Consider a lysine. It sits on the surface of D-aminoacyl-tRNA deacylase, a bacterial enzyme that clears wrongly attached D-amino acids from tRNA, and it carries a positive charge that a binder can either answer or waste. Around it lie several small serines, a short greasy patch, and an arginine next to a glutamate. What should a small antibody domain, a nanobody, place against such a surface?

Here are the two chains.

Target, D-aminoacyl-tRNA deacylase: MKIVVQRSLQSSVTVNNEVVGTIPKGMVLLVCMEKSDTDQSVQKAAEKILNLRIFSDSEGRMNENISKSGGEILAVSQFTLSWPGKKGNRPSFDNSMEPELANNFFEKFCNLLERSIVVKKGIFGENMQVTIGNDGPVTFFLEF

Binder, the starting nanobody: EVQLVESGGGLVQAGGSLRLSCVASGISISDDLLAWYRQPPGNERDWVATITVGRTRYADSVKGRFTVSRDNAKNTLYLQMNSLEPEDTATYYCWDFDDSIWGQGTLVTVSS

Structure prediction before any mutation:
Amino acid sequence: MKIVVQRSLQSSVTVNNEVVGTIPKGMVLLVCMEKSDTDQSVQKAAEKILNLRIFSDSEGRMNENISKSGGEILAVSQFTLSWPGKKGNRPSFDNSMEPELANNFFEKFCNLLERSIVVKKGIFGENMQVTIGNDGPVTFFLEF
Amino acid sequence: EVQLVESGGGLVQAGGSLRLSCVASGISISDDLLAWYRQPPGNERDWVATITVGRTRYADSVKGRFTVSRDNAKNTLYLQMNSLEPEDTATYYCWDFDDSIWGQGTLVTVSS
């Protein structure tokens, strides 16, 4: 399971010229489900995301998690992260999880986060315009 | 030295109420992401409730009956359990996400 995490100010997802998800601040998550992923992968990912200390404390240090910062999560499915990019210039996504199962695991991941934090989502499988106000910038690539 | 200690468990009849406490020592849990979990006998540990700054969330099975709260001055997390049912029988644990620590648990037994 691969996730790109971007610390975010205002961010949004638009489908067919309609905003379908927006957050004022927090994290944007670009989430890829892979063929080897399990319920344990999803649990570990959700726990890591909730505990990431990437928000400023009163002294300006990255010491606070998303809960303490009052942030929200914008989660977007991104199967194209499954391409390692090591050979050729035409991407292939052979390690990406089958779409229906990937959607089920993506929903499980979002539901685990929603136990603690407001989660806004894109629309799985649609063409989306994602506007990301990266704050910092601060960006991480995480694997599970 | 760093620990969470649950208390307030016991035997109660169906329809009754209990209030659980989770007291932290050696750390501050003020404004931490905190949760209650429960483990029914012979079963997995299940999520019950979460409290953050300004937000509470509940599992569907306890919504409307249980209330999570905190007292930052007392370094304590609470779970008020009302209208208890036999299926609420479990060992109840507090969890601090920020520090990744579990309490030792307190047993709640609800008799019919």
């Amino acid at each position: 399971m691969k996730i790109v995490v971007q610390r975010s100010l205002q961010s949004s997802v638009t489908v067919n010229n309609e905003v379908v998800g927006t957050i004022p601040k927090g994290m944007v998550l670009l989430v890829c489900m892979e063929k080897s992923d399990t319920d344990q992968s999803v649990q570990k990912a959700a726990e890591k995301i909730l505990n990431l200390r990437i928000f400023s404390d009163s002294e300006g240090r990255m010491n606070e998690n998303i809960s303490k910062s009052g942030g929200e999560i914008l989660a977007v499915s991104q199967f194209t992260l499954s391409w390692p990019g090591k050979k050729g210039n035409r991407p292939s996504f052979d390690n990406s999880m089958e779409p229906e199962l990937a959607n089920n695991f993506f929903e499980k991941f979002c539901n685990l986060l929603e136990r603690s934090i407001v989660v806004k989502k894109g629309i799985f499988g649609e063409n989306m315009q994602v506007t990301i106000g990266n704050d910092g910038p601060v960006t991480f690539f995480l694997e599970f | 030295e760093v620990q969470l200690v649950e208390s307030g468990g016991g035997l109660v009849q169906a329809g009754g109420s209990l209030r659980l406490s989770c007291v932290a020592s050696g750390i501050s849990i003020s404004d931490d992401l905190l949760a209650w979990y429960r483990q029914p006998p012979g079963n997995e540990r299940d999520w019950v409730a979460t409290i953050t700054v300004g937000r509470t969330r509940y599992a569907d099975s306890v919504k409307g009956r249980f209330t999570v709260s905190r007292d930052n001055a007392k370094n304590t997390l609470y779970l008020q359990m009302n209208s208890l049912e036999p299926e609420d029988t479990a060992t109840y644990y507090c969890w601090d996400f920020d520090d990744s620590i579990w309490g030792q648990g307190t047993l709640v037994t609800v008799s019919s």

Residues are numbered straight along each chain, not by an antibody scheme. The lysine is Lys68 of the target. In the starting model, two binder acids reach it: Asp32 in the first binding loop (CDR1) and Asp98 in the third (CDR3). The second loop (CDR2) lies over target residues Ser67 and Glu114 to Val118, while binder Phe97 covers Leu50 and Asn51. All of this is computed: both the structures and the verdicts on binding come from modelling, not from measurement at the bench. Each mutant is compared with the reference, the best design so far, which changes only when a mutant is predicted to beat it.

Problem: Take D98W. In the reference, Asp98 in CDR3 hydrogen-bonds to target Asn65 and forms a salt bridge with Lys68. Summarise the predicted consequence of the swap for binding.

Solution: Greatly reduced binding is predicted, and the reference stands. The model does not settle on a trustworthy placement for Trp98, so no new contacts can be read. A likely reason is charge: tryptophan is large and neutral, and cannot form a salt bridge with Lys68.

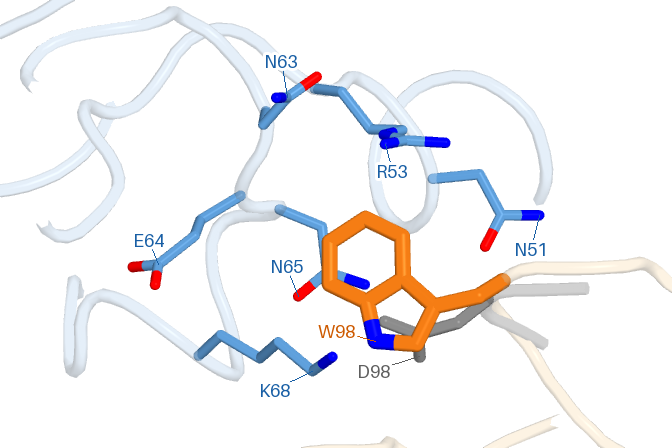
D98W, with the old side chain in gray, the new one in orange and target residues, including Asn65 and Lys68, in blue; the mutant is laid onto the earlier design's pose. These views use one predicted model apiece and draw its polar contacts as dashes; the text counts only contacts that most of the models share.

Problem: Now T52N. Thr52, in CDR2, packs against target Ser67 and Ser116. Determine whether predicted binding rises after the swap.

Solution: No, it is predicted to fall. The placement of Asn52 is too uncertain to give contacts. Asparagine is a little larger and more polar than threonine, which may suit this close-packed spot less well, though the model cannot confirm it.

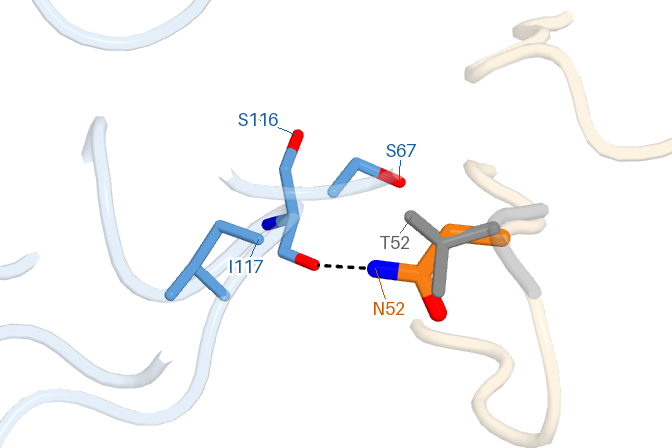
T52N beside target residues Ser67, Ser116 and Ile117.

Problem: Move along CDR2 to R57N. The side chain of Arg57 hydrogen-bonds to the backbone of target Glu114 and packs on target Arg115. Is predicted binding enhanced by this mutant?

Solution: Yes, enhanced, and R57N is carried into the reference. Asn57 keeps the hydrogen bond to the backbone of Glu114 but gives up the packing on Arg115. Arginine beside arginine sets two positive charges close together, so removing one probably helps.

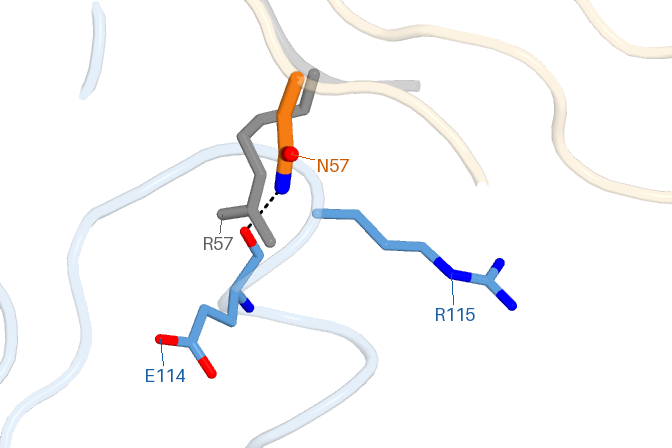
R57N beside target residues Glu114 and Arg115.

Problem: Consider L33F. Leu33, in CDR1, packs on target Ser67 and Ser116. Does the swap render the binder less effective in prediction?

Solution: Yes, much less effective, so the reference keeps Leu33. No dependable pose emerges for Phe33. Its aromatic ring is bulkier than leucine's side chain and may not fit where leucine does.

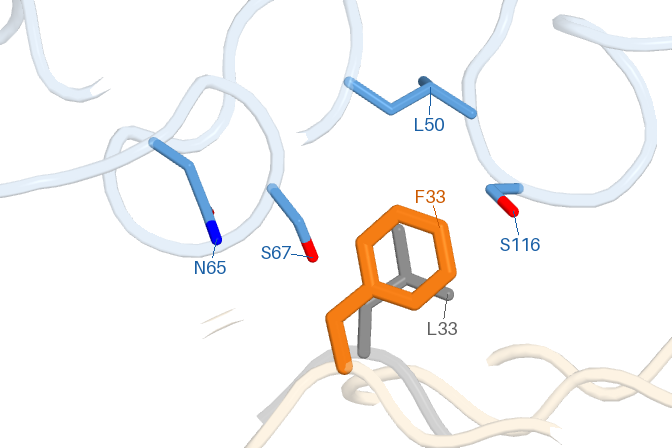
L33F with nearby target residues Leu50, Asn65, Ser67 and Ser116.

Problem: Next, S30P, also in CDR1. Ser30 only grazes target Lys68. True or false: with this swap, the binder is no longer predicted to bind as well as the reference.

Solution: True, it is predicted to bind less well, and Ser30 stays. Pro30 makes no lasting contact with the target, but Ser30 made almost none either, so the contacts do not account for the drop. Proline is a rigid residue, and a change in the loop's shape is one possibility.

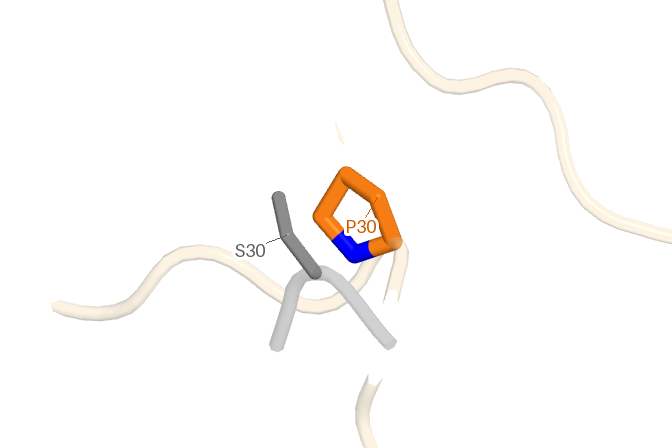
S30P, at a position with no target residue close enough to be drawn.

Problem: Two swaps arrive together: D32S and V53I. Asp32 in CDR1 forms a salt bridge with target Lys68, while Val53 in CDR2 has only a slight contact with Ser67. Summarise the predicted binding consequence of the double mutant.

Solution: Strongly reduced binding is predicted, and neither swap is kept. Neither new side chain has a reliable position in the model. Serine has no charge with which to hold Lys68, so D32S is a natural suspect, but the two swaps were never separated and the blame cannot be divided.

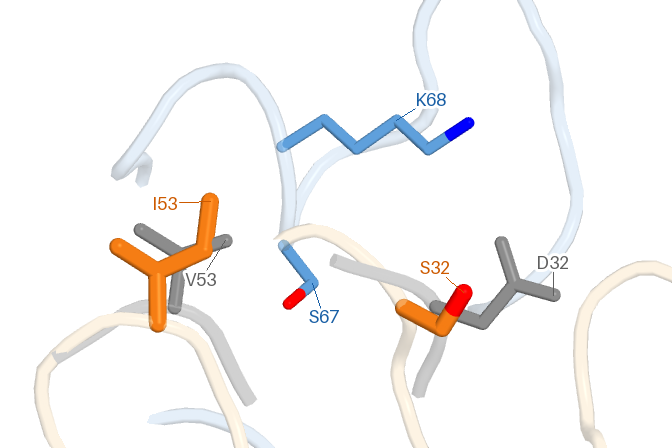
D32S and V53I beside target residues Ser67 and Lys68.

Problem: Return to position 52 with T52V. In the present reference, Thr52 packs on target Ser116. Determine whether predicted binding rises when valine takes its place.

Solution: No, it falls, and by a wide margin. The reference is unchanged, and Val52 has no position firm enough to interpret. Valine is close to threonine in size but lacks the hydroxyl group, so this spot may need some polarity as well as a compact shape.

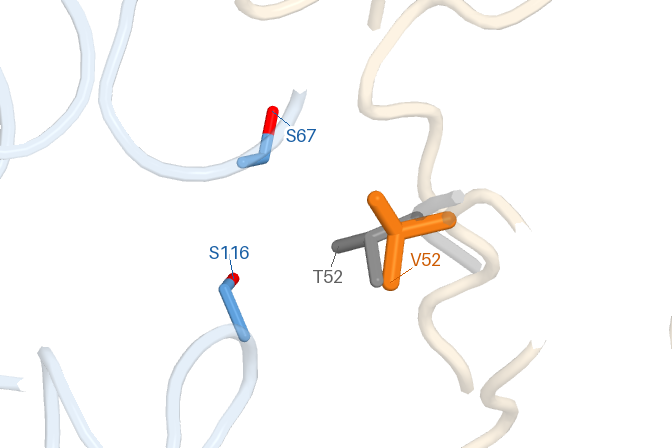
T52V beside target residues Ser67 and Ser116.

Problem: Position 57 again, this time N57L. Asn57 holds the backbone of target Glu114 through a side-chain hydrogen bond. Is predicted binding enhanced by leucine here?

Solution: No, it is sharply diminished, so Asn57 remains. The model gives Leu57 no settled place. Leucine is greasy and its side chain cannot form a hydrogen bond, which may be part of the cost.

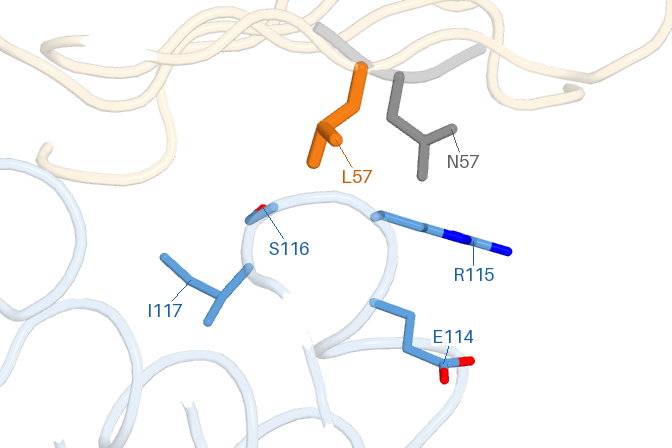
N57L with target residues Glu114, Arg115, Ser116 and Ile117.

Problem: Try D98Y. Asp98 still hydrogen-bonds to target Asn65 and pairs with Lys68. Does tyrosine render the binder less effective in prediction?

Solution: Yes, far less effective, and Asp98 stays in the reference. Once more the new side chain cannot be placed with confidence. Tyrosine has a polar group but normally no negative charge, so the salt bridge to Lys68 has no obvious replacement.

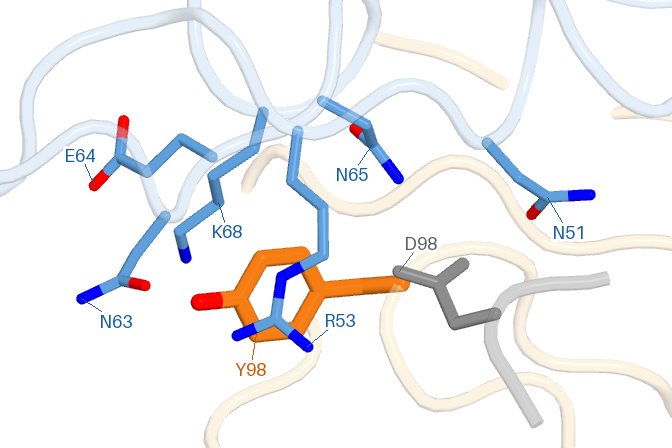
D98Y with target residues that include Asn51, Asn65 and Lys68.

Problem: Here is another pair, F97L with D98E, neighbours in CDR3. Phe97 packs on target Leu50 and makes a backbone hydrogen bond to Asn51; Asp98 has the contacts with Asn65 and Lys68 just described. True or false: the double mutant is no longer predicted to bind as well as the reference.

Solution: False; it is predicted to bind better, and both swaps join the reference. Leu97 packs on Glu47, Leu50 and Asn51 and keeps the backbone hydrogen bond. Glu98 keeps both the hydrogen bond to Asn65 and the salt bridge to Lys68, as its matching charge would allow. Elsewhere, Leu33 loses its packing on Ser67. Which swap brings the gain is unknown, since they were made together.

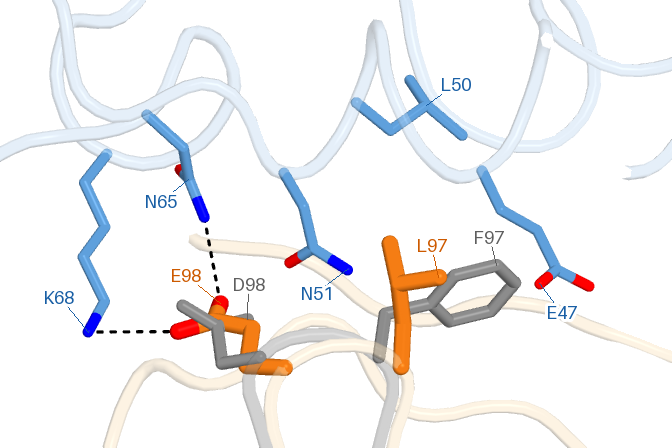
F97L and D98E beside target residues Glu47, Leu50, Asn51, Asn65 and Lys68.

Problem: What if arginine returns to position 57, as N57R? The reference's Asn57 hydrogen-bonds to the backbone of target Glu114. Summarise the predicted consequence for binding.

Solution: Reduced binding is predicted, and Asn57 stays. Arg57 keeps the hydrogen bond to the backbone of Glu114 and also packs on Arg115, so it makes more contact yet scores as the weaker choice. Like charges meeting at Arg115 would explain this, in keeping with the earlier gain from R57N.

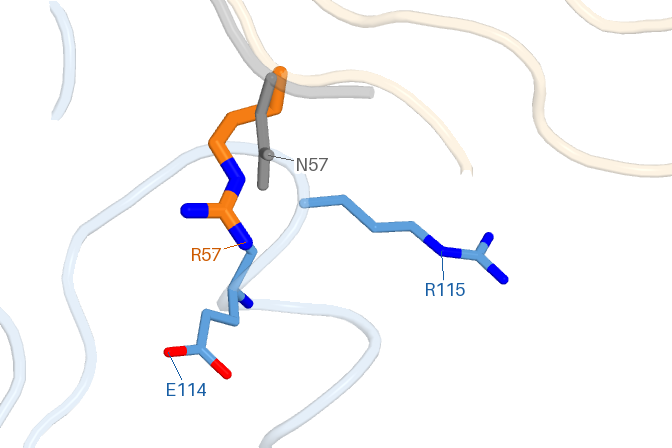
N57R beside target residues Glu114 and Arg115.

Problem: Same position, different chemistry: N57V. The swap replaces the side chain that bonds to the backbone of target Glu114. Determine whether predicted binding rises.

Solution: No, it stays flat, and the reference is left as it was. Val57 loses the hydrogen bond but packs on Arg115, and one may roughly offset the other. Notice what this says about N57L: losing the hydrogen bond cannot by itself explain so large a drop there.

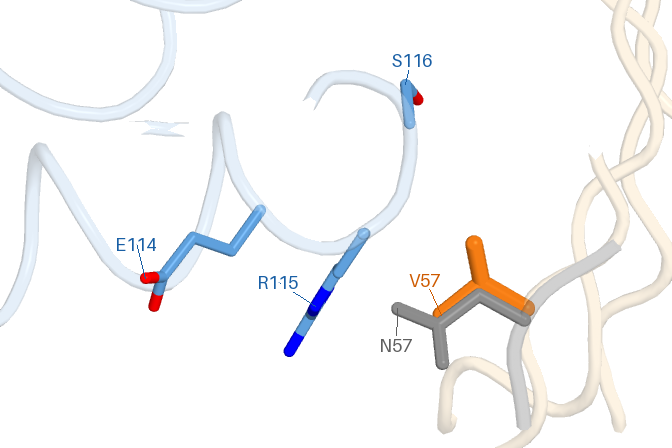
N57V beside target residues Glu114, Arg115 and Ser116.

Problem: Look at D31S in CDR1. Asp31 lies near target Lys68 but scarcely meets it. Is predicted binding enhanced by the mutant?

Solution: No, diminished, and Asp31 is retained. Ser31 itself packs on Lys68, and Arg55 gains a hydrogen bond to the backbone of Glu114. Against that, Asp32 loses its salt bridge with Lys68, and Glu98 loses both its salt bridge there and its hydrogen bond to Asn65. Removing a negative charge near the lysine probably weakens the binder's hold on it.

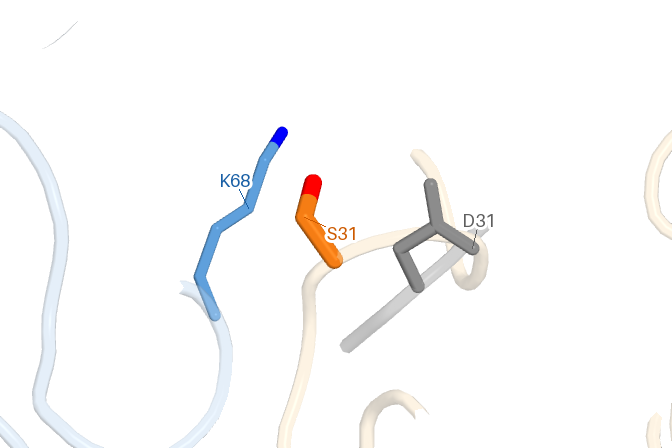
D31S beside target residue Lys68.

Problem: Now L97S. Leu97 packs on target Glu47, Leu50 and Asn51, with a backbone hydrogen bond to Asn51. Does serine render the binder less effective in prediction?

Solution: No; it is predicted to be about equally effective, so the reference keeps Leu97. Ser97 loses the packing, keeps the backbone hydrogen bond and adds another hydrogen bond to Asn51. Arg55 also gains one to the backbone of Glu114. New polar contacts may be making up for the lost greasy ones.

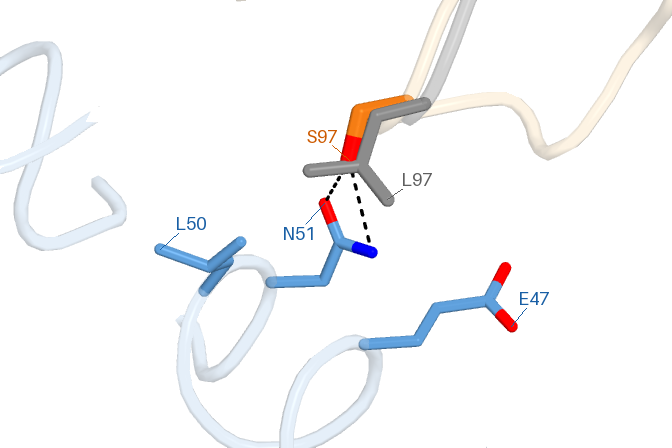
L97S beside target residues Glu47, Leu50 and Asn51.

Problem: Take T50Y. Thr50, in CDR2, packs on target Arg115 and Ser116. True or false: with tyrosine here, the binder is no longer predicted to bind as well as the reference.

Solution: True, it is predicted to bind much less well, and Thr50 stays. Tyr50 has no pose that can be trusted. Tyrosine is far larger than threonine, and there may be no room for it.

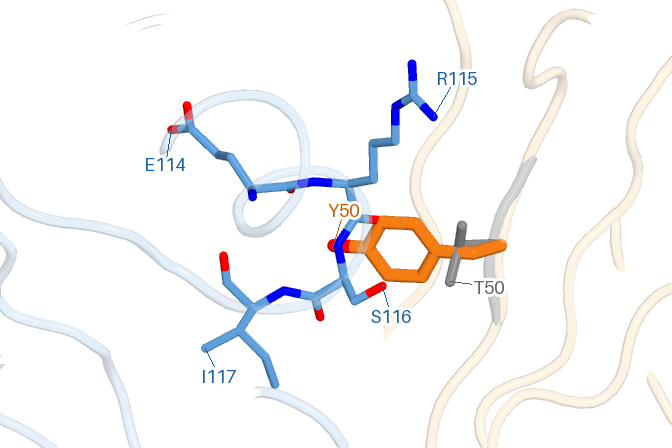
T50Y with target residues Glu114, Arg115, Ser116 and Ile117, the mutant laid onto the earlier design's pose.

Problem: Finally in CDR2, G54Y. Gly54 has no side chain beyond a hydrogen and no lasting contact with the target. Summarise the predicted binding consequence of placing tyrosine here.

Solution: Greatly enhanced binding is predicted, and G54Y enters the reference. Tyr54 packs on Ser67, Lys68, Ser69 and Gly70, and its side chain hydrogen-bonds to the backbone of Lys68. Leu33 regains its packing on Ser67, and Arg55 gains hydrogen bonds to the backbone of Glu114 and Ile117. A large, partly polar ring probably makes use of surface that glycine left uncovered.

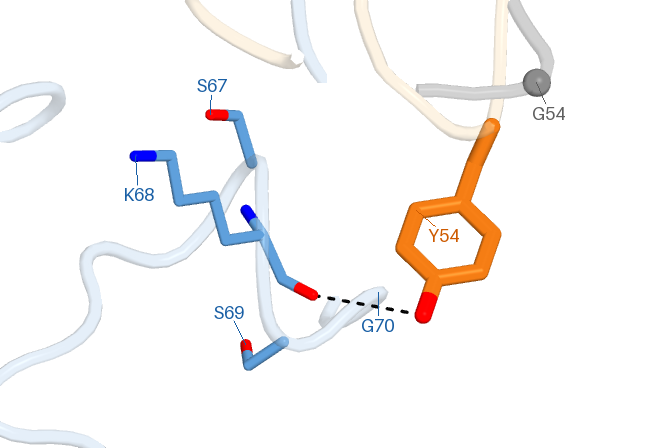
G54Y beside target residues Ser67, Lys68, Ser69 and Gly70.

That last reference is the overall best. It carries R57N, F97L, D98E and G54Y, and is predicted to bind far better than the starting nanobody.

Final design: EVQLVESGGGLVQAGGSLRLSCVASGISISDDLLAWYRQPPGNERDWVATITVYRTNYADSVKGRFTVSRDNAKNTLYLQMNSLEPEDTATYYCWDLEDSIWGQGTLVTVSS

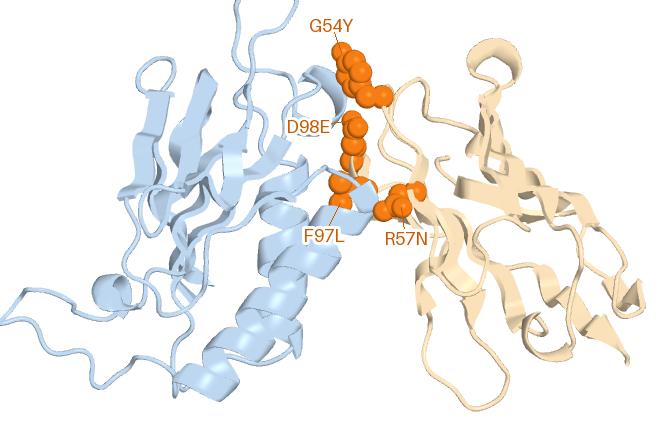
The whole final complex, with the target in pale blue, the binder in pale orange and the side chains that differ from the start as orange spheres.

So what does this target want from a binder? Around Lys68, the predictions favor negative charge. An acid at position 98 keeps Asn65 and Lys68 in hand, whether aspartate or glutamate, while tryptophan and tyrosine fare badly there. Asp31 is worth keeping, and Asp32 probably is too, though its only test came paired with V53I.

Over the serines, the predictions favor tyrosine at 54, threonine at 50 and 52, and leucine at 33. Size must therefore be placed with care: a large ring is welcome at 54 but not at 50 or 33. At 52, even modest changes are costly.

Beside Arg115, avoid a positive charge at 57. Asparagine does well and valine matches it, but leucine does not, for reasons the contacts leave open. Arg55, never varied, reaches the backbone of Glu114 and Ile117 in the final model and forms a salt bridge with Glu114, so it looks worth keeping.

Against Leu50 and Asn51, position 97 accepts leucine or serine about equally; whether leucine improves on phenylalanine remains unsettled, because that swap came with D98E. Proline at 30 is best avoided. All of these are leanings of a model, and only an experiment can say whether the nanobody binds.